# Editing a minibinder against a bacterial cupin domain protein

The target is a bacterial cupin domain-containing protein, possibly a single domain of it. Its site is a largely hydrophobic sheet surface bordered by loops.

Target sequence: AVAAPGAKSGVHTHPGTEAFLVLEGQLSQQTPHGVNVVEAGKTLAGGPAEHPMEVTNSGGEELHWLIMFVLDAKKPFASDATFE

Starting minibinder, 94 residues: GELDIRVERVSPNTLALVIRVRLPGDDRPREIVIGYADDPDSRERYRRSARRMLAVALEAMRRIPSADEADGEAGGRAAQRILEDHRDAILAAR

Backbone model:
């Protein structure tokens, strides 16, 4: 995936877990429990199924990252959500 | 069971390698999804790294042993460890 500085994914959920590997730049993940910041070359466990989250390029450079998901095949890939 | 492997658009600007699997001890079909940006450079990197991405996905099939772990924080941490194990190869193939 690729994002310009300041770009945001929007708050959403997935029907399974995910993990990130940041290839270039800086990734911030907003969750109900706080913000996780991940630098280039580092990984993040993305949280449980159906948890609300938002990915932001919080750095000054283009963000490149790899996402691996393990999802329920019978549910939509992503769903819009809010932090409550 | 047999692997069903495809490339699919998962968001307006992201393509993904998608592998449909049945995890050990899990009674629901799962999809392992590895996403790339949909641009010419990312598509070429995807092509060059496809074997590595498949290896990562197959390792997930072996290392995430239950539905509860696949859906929970432990599943995310297992996925993270798999990415870390392959990090240097992924970065070199990029």

The binder's third strand pairs with the backbone of target Ile67, Phe69 and Leu71, while its third helix lies across target Ala19, Leu21, Thr43 and Met68. Target residues are always marked as such; all others belong to the binder.

Every structure and every effect on binding here is a computational prediction, not a measurement. Each candidate is built on the current lead, initially the starting design, and its edits carry forward only if it improves on that lead.

## Glutamate in place of Asp39, serine in place of Ala70, asparagine in place of Asp71

Loop residue Asp39 grazes target Val2. In the second helix, Ala70 brushes target Thr17 and Val70, and Asp71 shares a backbone hydrogen bond with target Ala49. Relative to the current lead, these edits weaken the predicted association.

Asn71 keeps that bond, Ser70 adds one to target Thr17, and Glu39 remains peripheral. The contacts do not explain the decline.

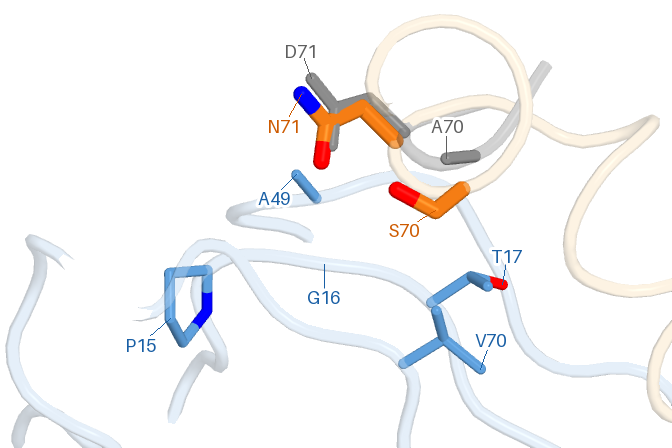
Asparagine at 71 and serine at 70 near target Thr17, Ala49 and Val70, with old side chains gray, new ones orange and target residues blue. Each close-up shows one of several predicted models, with close polar atoms joined by dashes; the text counts only contacts that most of the models share.

## Glycine in place of Arg30, tryptophan in place of Glu31, phenylalanine in place of Gly35, leucine in place of Arg87

On the third strand, Arg30 skims the surface around target Val70, while Glu31 and Gly35 pair with target Leu71 and Ile67. In the third helix, Arg87 rests on target Leu21 and hydrogen-bonds to target Gly41. Adding these edits should make binding weaker.

All of those hydrogen bonds disappear, although Trp31 meets target Phe69. Disrupted strand pairing is a likely cause.

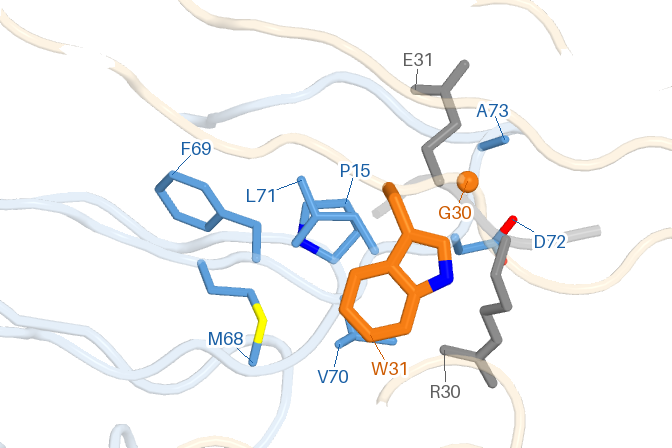
Tryptophan at 31 and glycine at 30 beside target Met68 through Ala73.

## Leucine in place of Tyr36, alanine in place of Asp71, lysine in place of Glu84 and Ile90

Tyr36 grazes target Ala1, and Asp71 bonds to target Ala49. On the third helix, Glu84 hydrogen-bonds to target Thr43, and Ile90 covers target Leu21 and Leu66. Predicted affinity is greatly diminished versus the current lead.

No reliable bound arrangement emerges. A charged lysine may suit the leucine patch poorly, but its effect is not isolated.

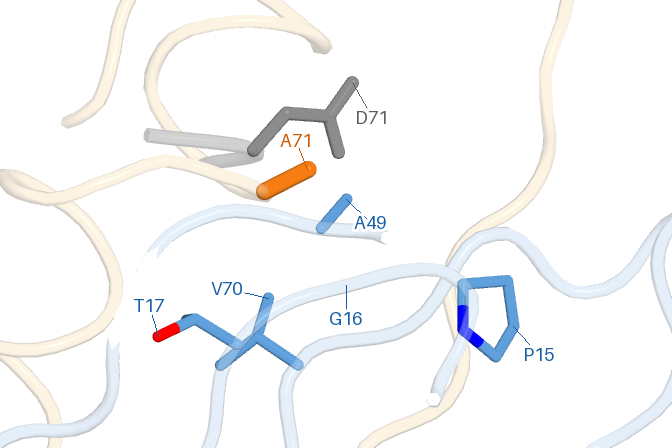
Alanine at 71 with target Thr17, Ala49 and Val70.

## Leucine in place of Val10, arginine in place of Ile32, proline in place of Gly72, arginine in place of Gln80

First-strand Val10 contacts target Phe77, Ile32 brushes target Met68 and Phe69, and loop residue Gly72 skims target Thr17 and Pro48. Third-helix Gln80 hydrogen-bonds to target Thr43. Carrying these edits, the binder is expected to be severely impaired in binding.

Its placement is too uncertain to read contacts. New charges near hydrophobic surface or a stiffened loop could contribute.

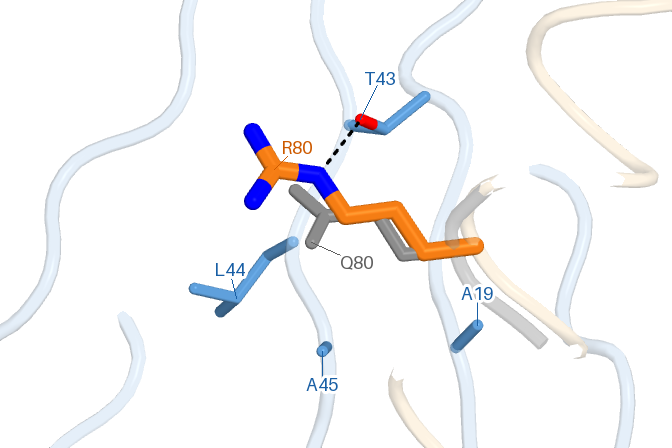
Arginine at 80 with target Ala19, Thr43, Leu44 and Ala45.

## Tryptophan in place of Val56, leucine in place of Asp71, asparagine in place of Glu84

First-helix Val56 sits against target Met68, while Asp71 and Glu84 bond to target Ala49 and Thr43. Relative to the current lead, the modelled association is much weaker.

The candidate has no dependable docking position. Tryptophan may crowd a space that valine fits, though the other edits could matter as much.

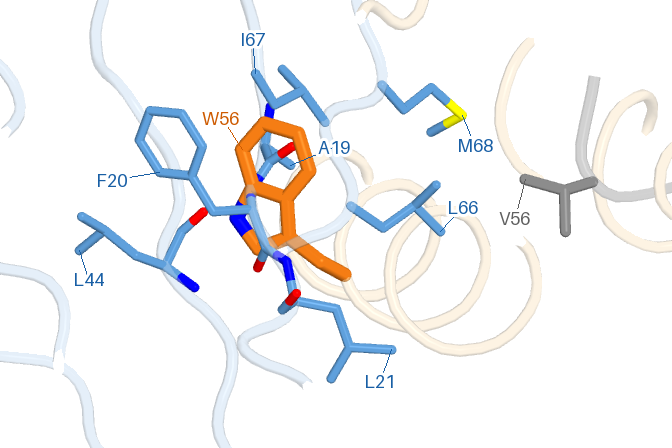
Tryptophan at 56, laid onto the earlier pose, near target Leu21, Leu66 and Met68.

## Alanine in place of Val10, leucine in place of Tyr36, alanine in place of Glu84, glycine in place of Arg87

Val10 touches target Phe77, Tyr36 grazes target Ala1, and Glu84 and Arg87 bond to target Thr43 and Gly41. These edits should loosen binding.

Leu36 stays marginal, Ala10 loses contact, and both helix hydrogen bonds vanish. The shortened side chains probably cannot reach their partners, and glycine may also destabilize the helix.

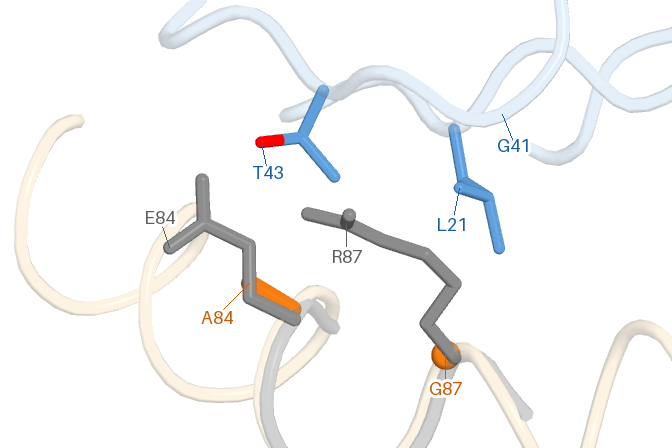
Glycine at 87 and alanine at 84 with target Leu21, Gly41 and Thr43.

## Leucine in place of Glu31, aspartate in place of Ala70, leucine in place of Arg94

Glu31 pairs with target Leu71, and Ala70 brushes target Val70. Terminal Arg94 lies on target Leu23 and forms a salt bridge with target Glu24. Predicted affinity is roughly retained, so the current lead stands.

Leu31 keeps the backbone bond and adds packing against target Leu71, Asp70 makes no lasting contact, and Leu94 holds only target Leu23. Gains along the strand may offset lost charge pairing.

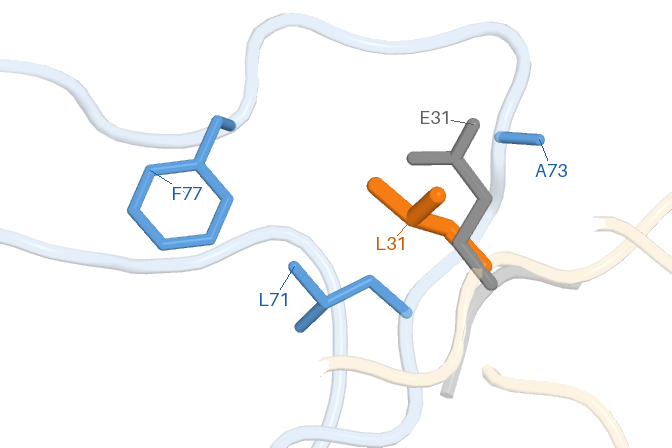
Leucine at 31 with target Leu71, Ala73 and Phe77.

## Arginine in place of Glu31, tyrosine in place of Ile34, methionine in place of Ala37, proline in place of Glu69

Along the third strand, Glu31 meets target Leu71 and Ala73, Ile34 target Leu66, and Ala37 target Ala1 and Val2. Second-helix Glu69 has no steady partner. With these edits, the binder is predicted to be impaired in binding.

Arg31 reaches target Lys75 and Phe77, but Gly35 loses its bond to target Ile67 and Val56 leaves target Met68. Peripheral gains apparently fail to repay central losses.

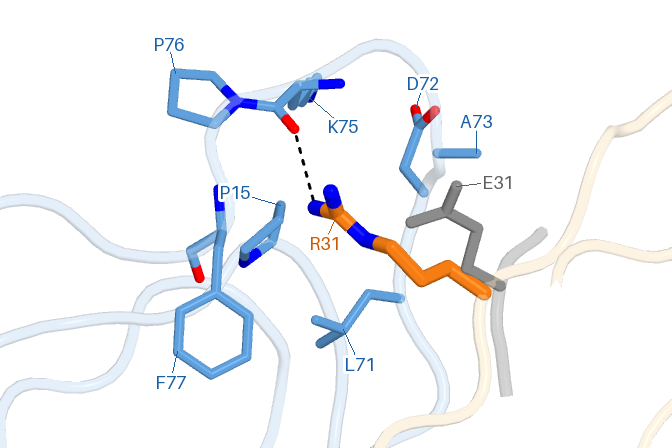
Arginine at 31 with target Leu71, Ala73, Lys75 and Phe77.

## Leucine in place of Glu31, tryptophan in place of Val33, leucine in place of Gly72, aspartate in place of Gln80

Glu31 and Val33 pair with target Leu71 and Phe69, Gly72 skims target Pro48, and Gln80 spans target Thr43 through Ala45. These edits sharply weaken the computed association.

Trp33 and Leu72 add packing, but the shorter Asp80 retains only target Ala45, and Asp71 loses its bond to target Ala49. The lost hydrogen bonds may outweigh the extra hydrophobic contact.

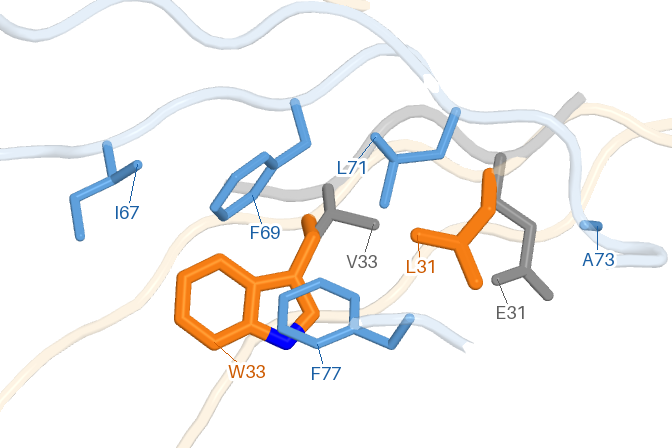
Tryptophan at 33 and leucine at 31 with target Ile67, Phe69, Leu71 and Phe77.

## Phenylalanine in place of Val10, tryptophan in place of Pro29, valine in place of Tyr36, tyrosine in place of Gln80

Val10 contacts target Phe77, loop residue Pro29 rests on target Ala73 and Lys74, Tyr36 grazes target Ala1, and Gln80 bonds to target Thr43. Adding these edits should make binding far weaker.

No trustworthy complex results, so crowding by the new aromatic rings is only a guess.

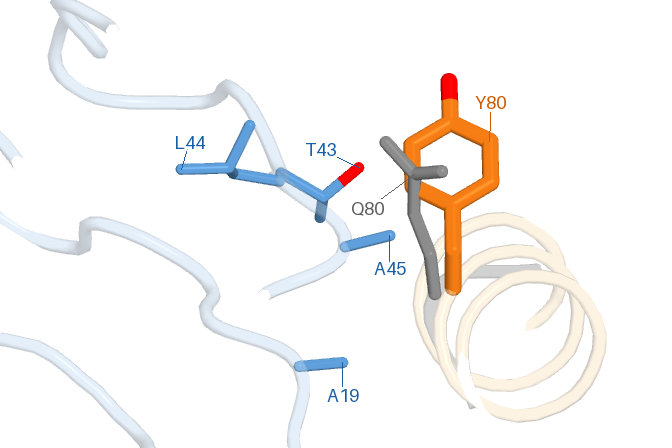
Tyrosine at 80 with target Ala19, Thr43, Leu44 and Ala45.

## Glutamate in place of Arg28, proline in place of Gly72, methionine in place of Arg87

Loop residue Arg28 forms a salt bridge with target Asp72, Gly72 skims target Pro48, and Arg87 bonds to target Gly41. Computed affinity is greatly diminished.

Glu28 now puts a negative charge near target Asp72. Pro72 and Met87 both pack, but methionine's side chain cannot donate a hydrogen bond, and backbone bonds to target Ile67 and Ala49 disappear. Repulsion and lost bonding plausibly combine.

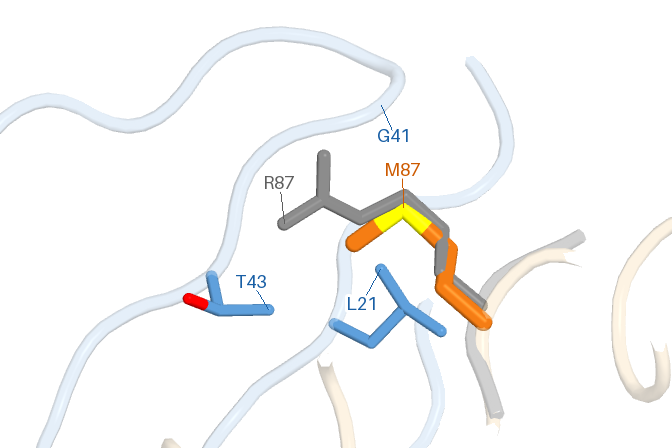
Methionine at 87 with target Leu21, Gly41 and Thr43.

## Aspartate in place of Ala70, methionine in place of Arg87, leucine in place of Arg94

Ala70 brushes target Val70, while Arg87 and Arg94 make polar links to target Gly41 and Glu24. Carrying these edits, the binder is heavily impaired in modelled binding.

It shifts position, leaving all three new residues without steady contact. Asp70 and Leu94 are tolerated alongside Leu31, which points to the loss of Arg87 without isolating it.

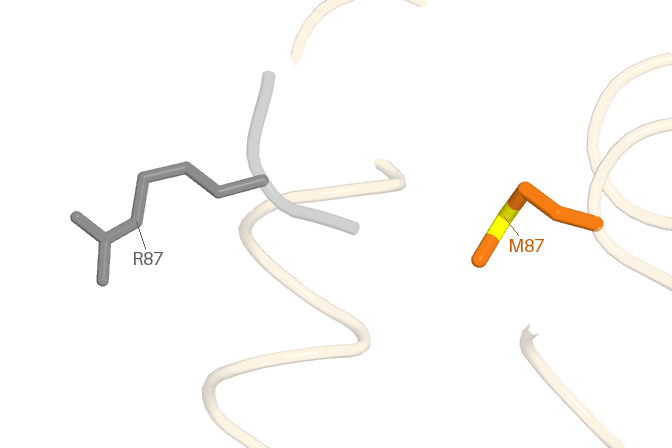
Methionine at 87, with the old binder laid onto the new pose and no target residue near enough to draw.

## Alanine in place of Ile19, tyrosine in place of Arg30, phenylalanine in place of Met61, leucine in place of Ala79

Second-strand Ile19 and first-helix Met61 lack steady target contacts. Arg30 skims the region around target Val70, and third-helix Ala79 just reaches target Ala19 and Met68. These edits strengthen the predicted association, and this candidate becomes the current lead.

Leu79 packs against target Glu18, Met68, Phe69 and Val70, and Tyr30 lies along target Val70 through Asp72. Ala19 and Phe61 stay off the interface. Filling spare space over the hydrophobic sheet probably helps, though no single edit can claim the gain.

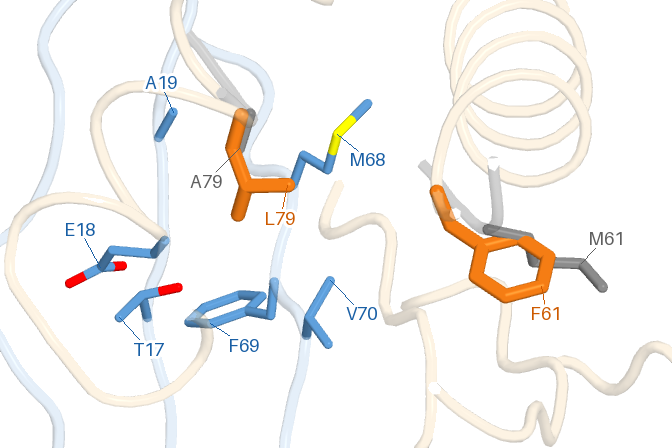
Leucine at 79 and phenylalanine at 61, with target Glu18, Met68, Phe69 and Val70.

## Glutamate in place of Gly35, isoleucine in place of Ala37, proline in place of Asp39

Gly35 pairs with target Ile67, Ala37 touches target Ala1 and Val2, and Asp39 grazes target Val2. Adding these edits should make binding tighter, and all three join the current lead.

Glu35 keeps the backbone bond and leans on target Phe69, Ile37 extends to target His64, and Pro39 has no steady contact. Nearby, Asn13 settles against target Val2. Added packing and residues better suited to a strand may together explain the gain.

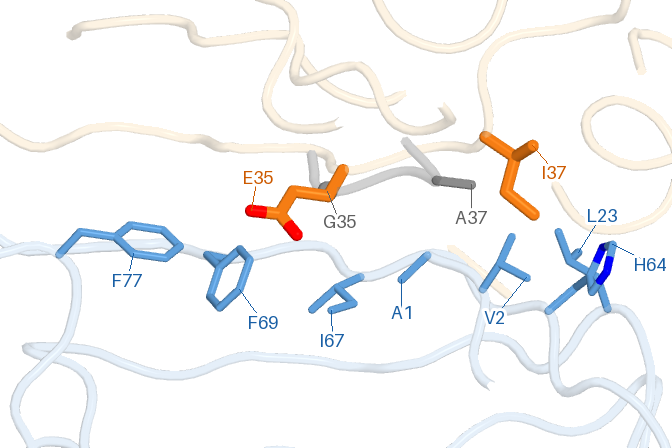
Glutamate at 35 and isoleucine at 37 with target Val2, His64, Ile67 and Phe69.

## Leucine in place of Arg28, lysine in place of Arg87, glutamine in place of Ile90, leucine in place of Arg94

Arg28 now only grazes target Asp72. Arg87 bonds to target Gly41, Ile90 covers target Leu21 and Leu66, and Arg94 pairs with target Glu24. Expected affinity is diminished versus the current lead.

Lys87 preserves the hydrogen bond, but Gln90 leaves target Leu21 and Leu94 forfeits the salt bridge. Poorer hydrophobic cover of the leucine patch may contribute.

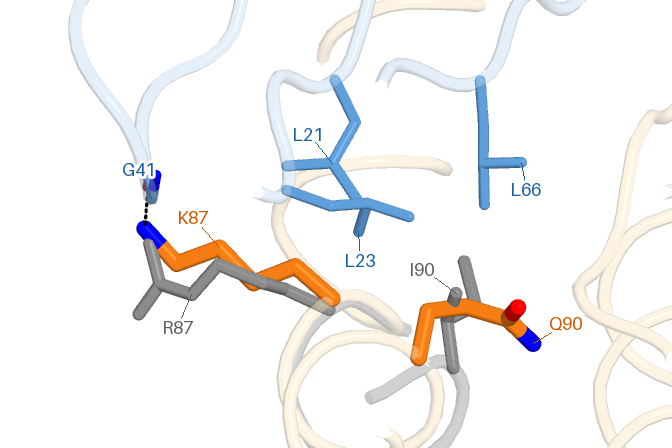
Lysine at 87 and glutamine at 90 with target Leu21, Leu23, Gly41 and Leu66.

## Phenylalanine in place of Glu35, tryptophan in place of Asp71, tyrosine in place of Arg94

Glu35 and Asp71 make backbone bonds to target Ile67 and Ala49, and Arg94 engages target Leu23 and Glu24. With these edits, predicted binding is strongly impaired.

Phe35 stays paired, but Trp71 trades its bond for packing around target Val70, and Tyr94 disengages. Ile34 and Val56 also lose target Leu66 and Met68, suggesting a less well seated binder.

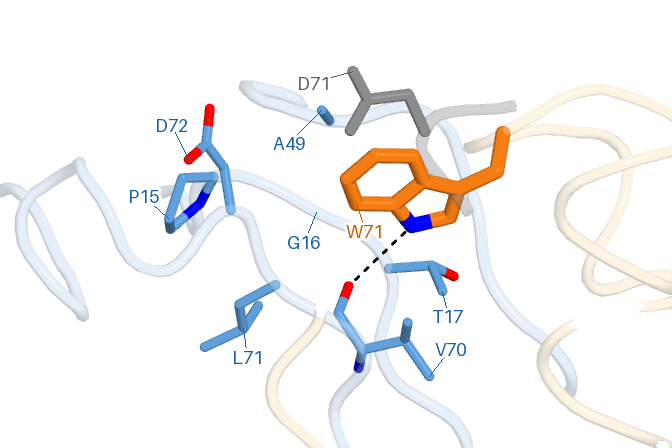
Tryptophan at 71 with target Gly16, Ala49, Val70 and Asp72.

## Leucine in place of Asn13 and Thr14, histidine in place of Ala57, tyrosine in place of Leu91

Loop residue Asn13 rests on target Val2. Thr14, Ala57 and Leu91 lightly touch target Ala1, Met68 and Leu23, respectively. Relative to the current lead, these edits weaken the modelled association.

Tyr91 hydrogen-bonds to the backbone of target Val22, Leu23 and Gly41, but the other edited positions lose their partners, and Tyr30 and Ala70 no longer pack against target Val70. Those losses may outweigh the new bonds.

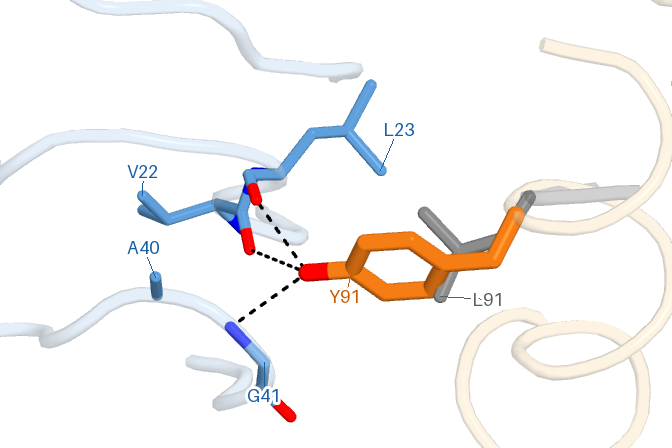
Tyrosine at 91 with target Val22, Leu23, Ala40 and Gly41.

## Proline in place of Tyr30, tyrosine in place of Glu31, phenylalanine in place of Glu35 and Ile37

Tyr30 covers target Val70, Glu31 and Glu35 pair with target Leu71 and Ile67, and Ile37 contacts target Ala1, Val2 and His64. These edits should make binding weaker.

Ile32 and Ile34 now pair with target Leu71 and Phe69, so the strand has slipped by one residue, and Pro29 loses its hold on target Ala73. This altered register probably fits less well.

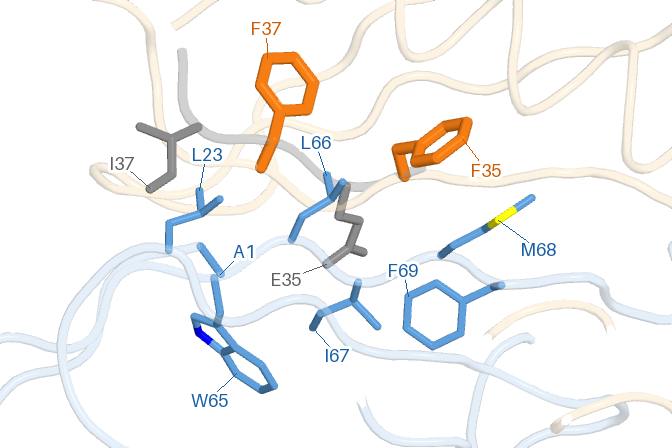
Phenylalanines at 35 and 37 with target Ala1 and Trp65 through Phe69.

## Glutamine in place of Pro29, tryptophan in place of Glu31, methionine in place of Leu79

Pro29 and Glu31 make backbone bonds to target Ala73 and Leu71, while Leu79 sits among target Thr17, Glu18 and Met68 through Val70. Predicted affinity falls far below that of the current lead.

Both bonds survive, and Met79 keeps the same neighbours. Some packing against target Lys74, Val2, His64 and Val70 is lost, but the contacts do not readily explain so large a drop.

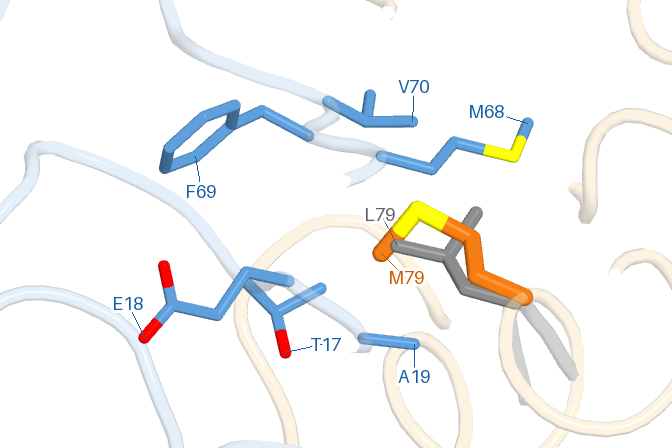
Methionine at 79 with target Thr17, Glu18 and Met68 through Val70.

## The resulting design and what the target wants

The best design carries Ala19, Tyr30, Phe61 and Leu79 from one candidate, and Glu35, Ile37 and Pro39 from the next. It is predicted to bind far better than the start, with a confidently modelled interface.

Final sequence: GELDIRVERVSPNTLALVARVRLPGDDRPYEIVIEYIDPPDSRERYRRSARRMLAVALEAFRRIPSADEADGEAGGRALQRILEDHRDAILAAR

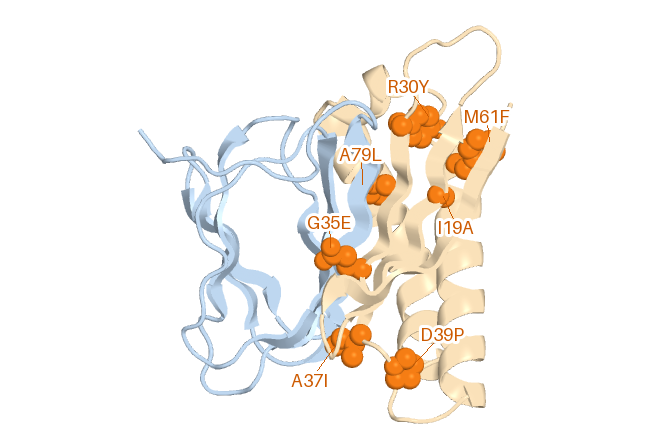
The final complex, with the target pale blue, the binder pale orange and side chains that differ from the start as orange spheres.

The predictions favor a strand held in register, with binder positions 29, 31, 33 and 35 bonded to the backbone of target Ala73, Leu71, Phe69 and Ile67. Around it, they favor fuller packing from tyrosine at 30, isoleucine at 37 and leucine at 79, although each arrives with other edits. Medium-sized hydrophobic side chains at 34, 53, 56, 83 and 90 cover the patch formed by target Leu21, Leu66 and Met68.

At the rim, the predictions favor keeping the polar links: Gln80 and Glu84 to target Thr43, Arg87 to target Gly41, and the Asp71 backbone to target Ala49, with flexible Gly72 beside it. Every candidate that alters one of these fares worse, always in combination with other edits. The Arg94 salt bridge appears more dispensable. The changes to avoid are those that put charge on the leucine patch, shorten the polar anchors, or buy extra contact at the cost of backbone pairing.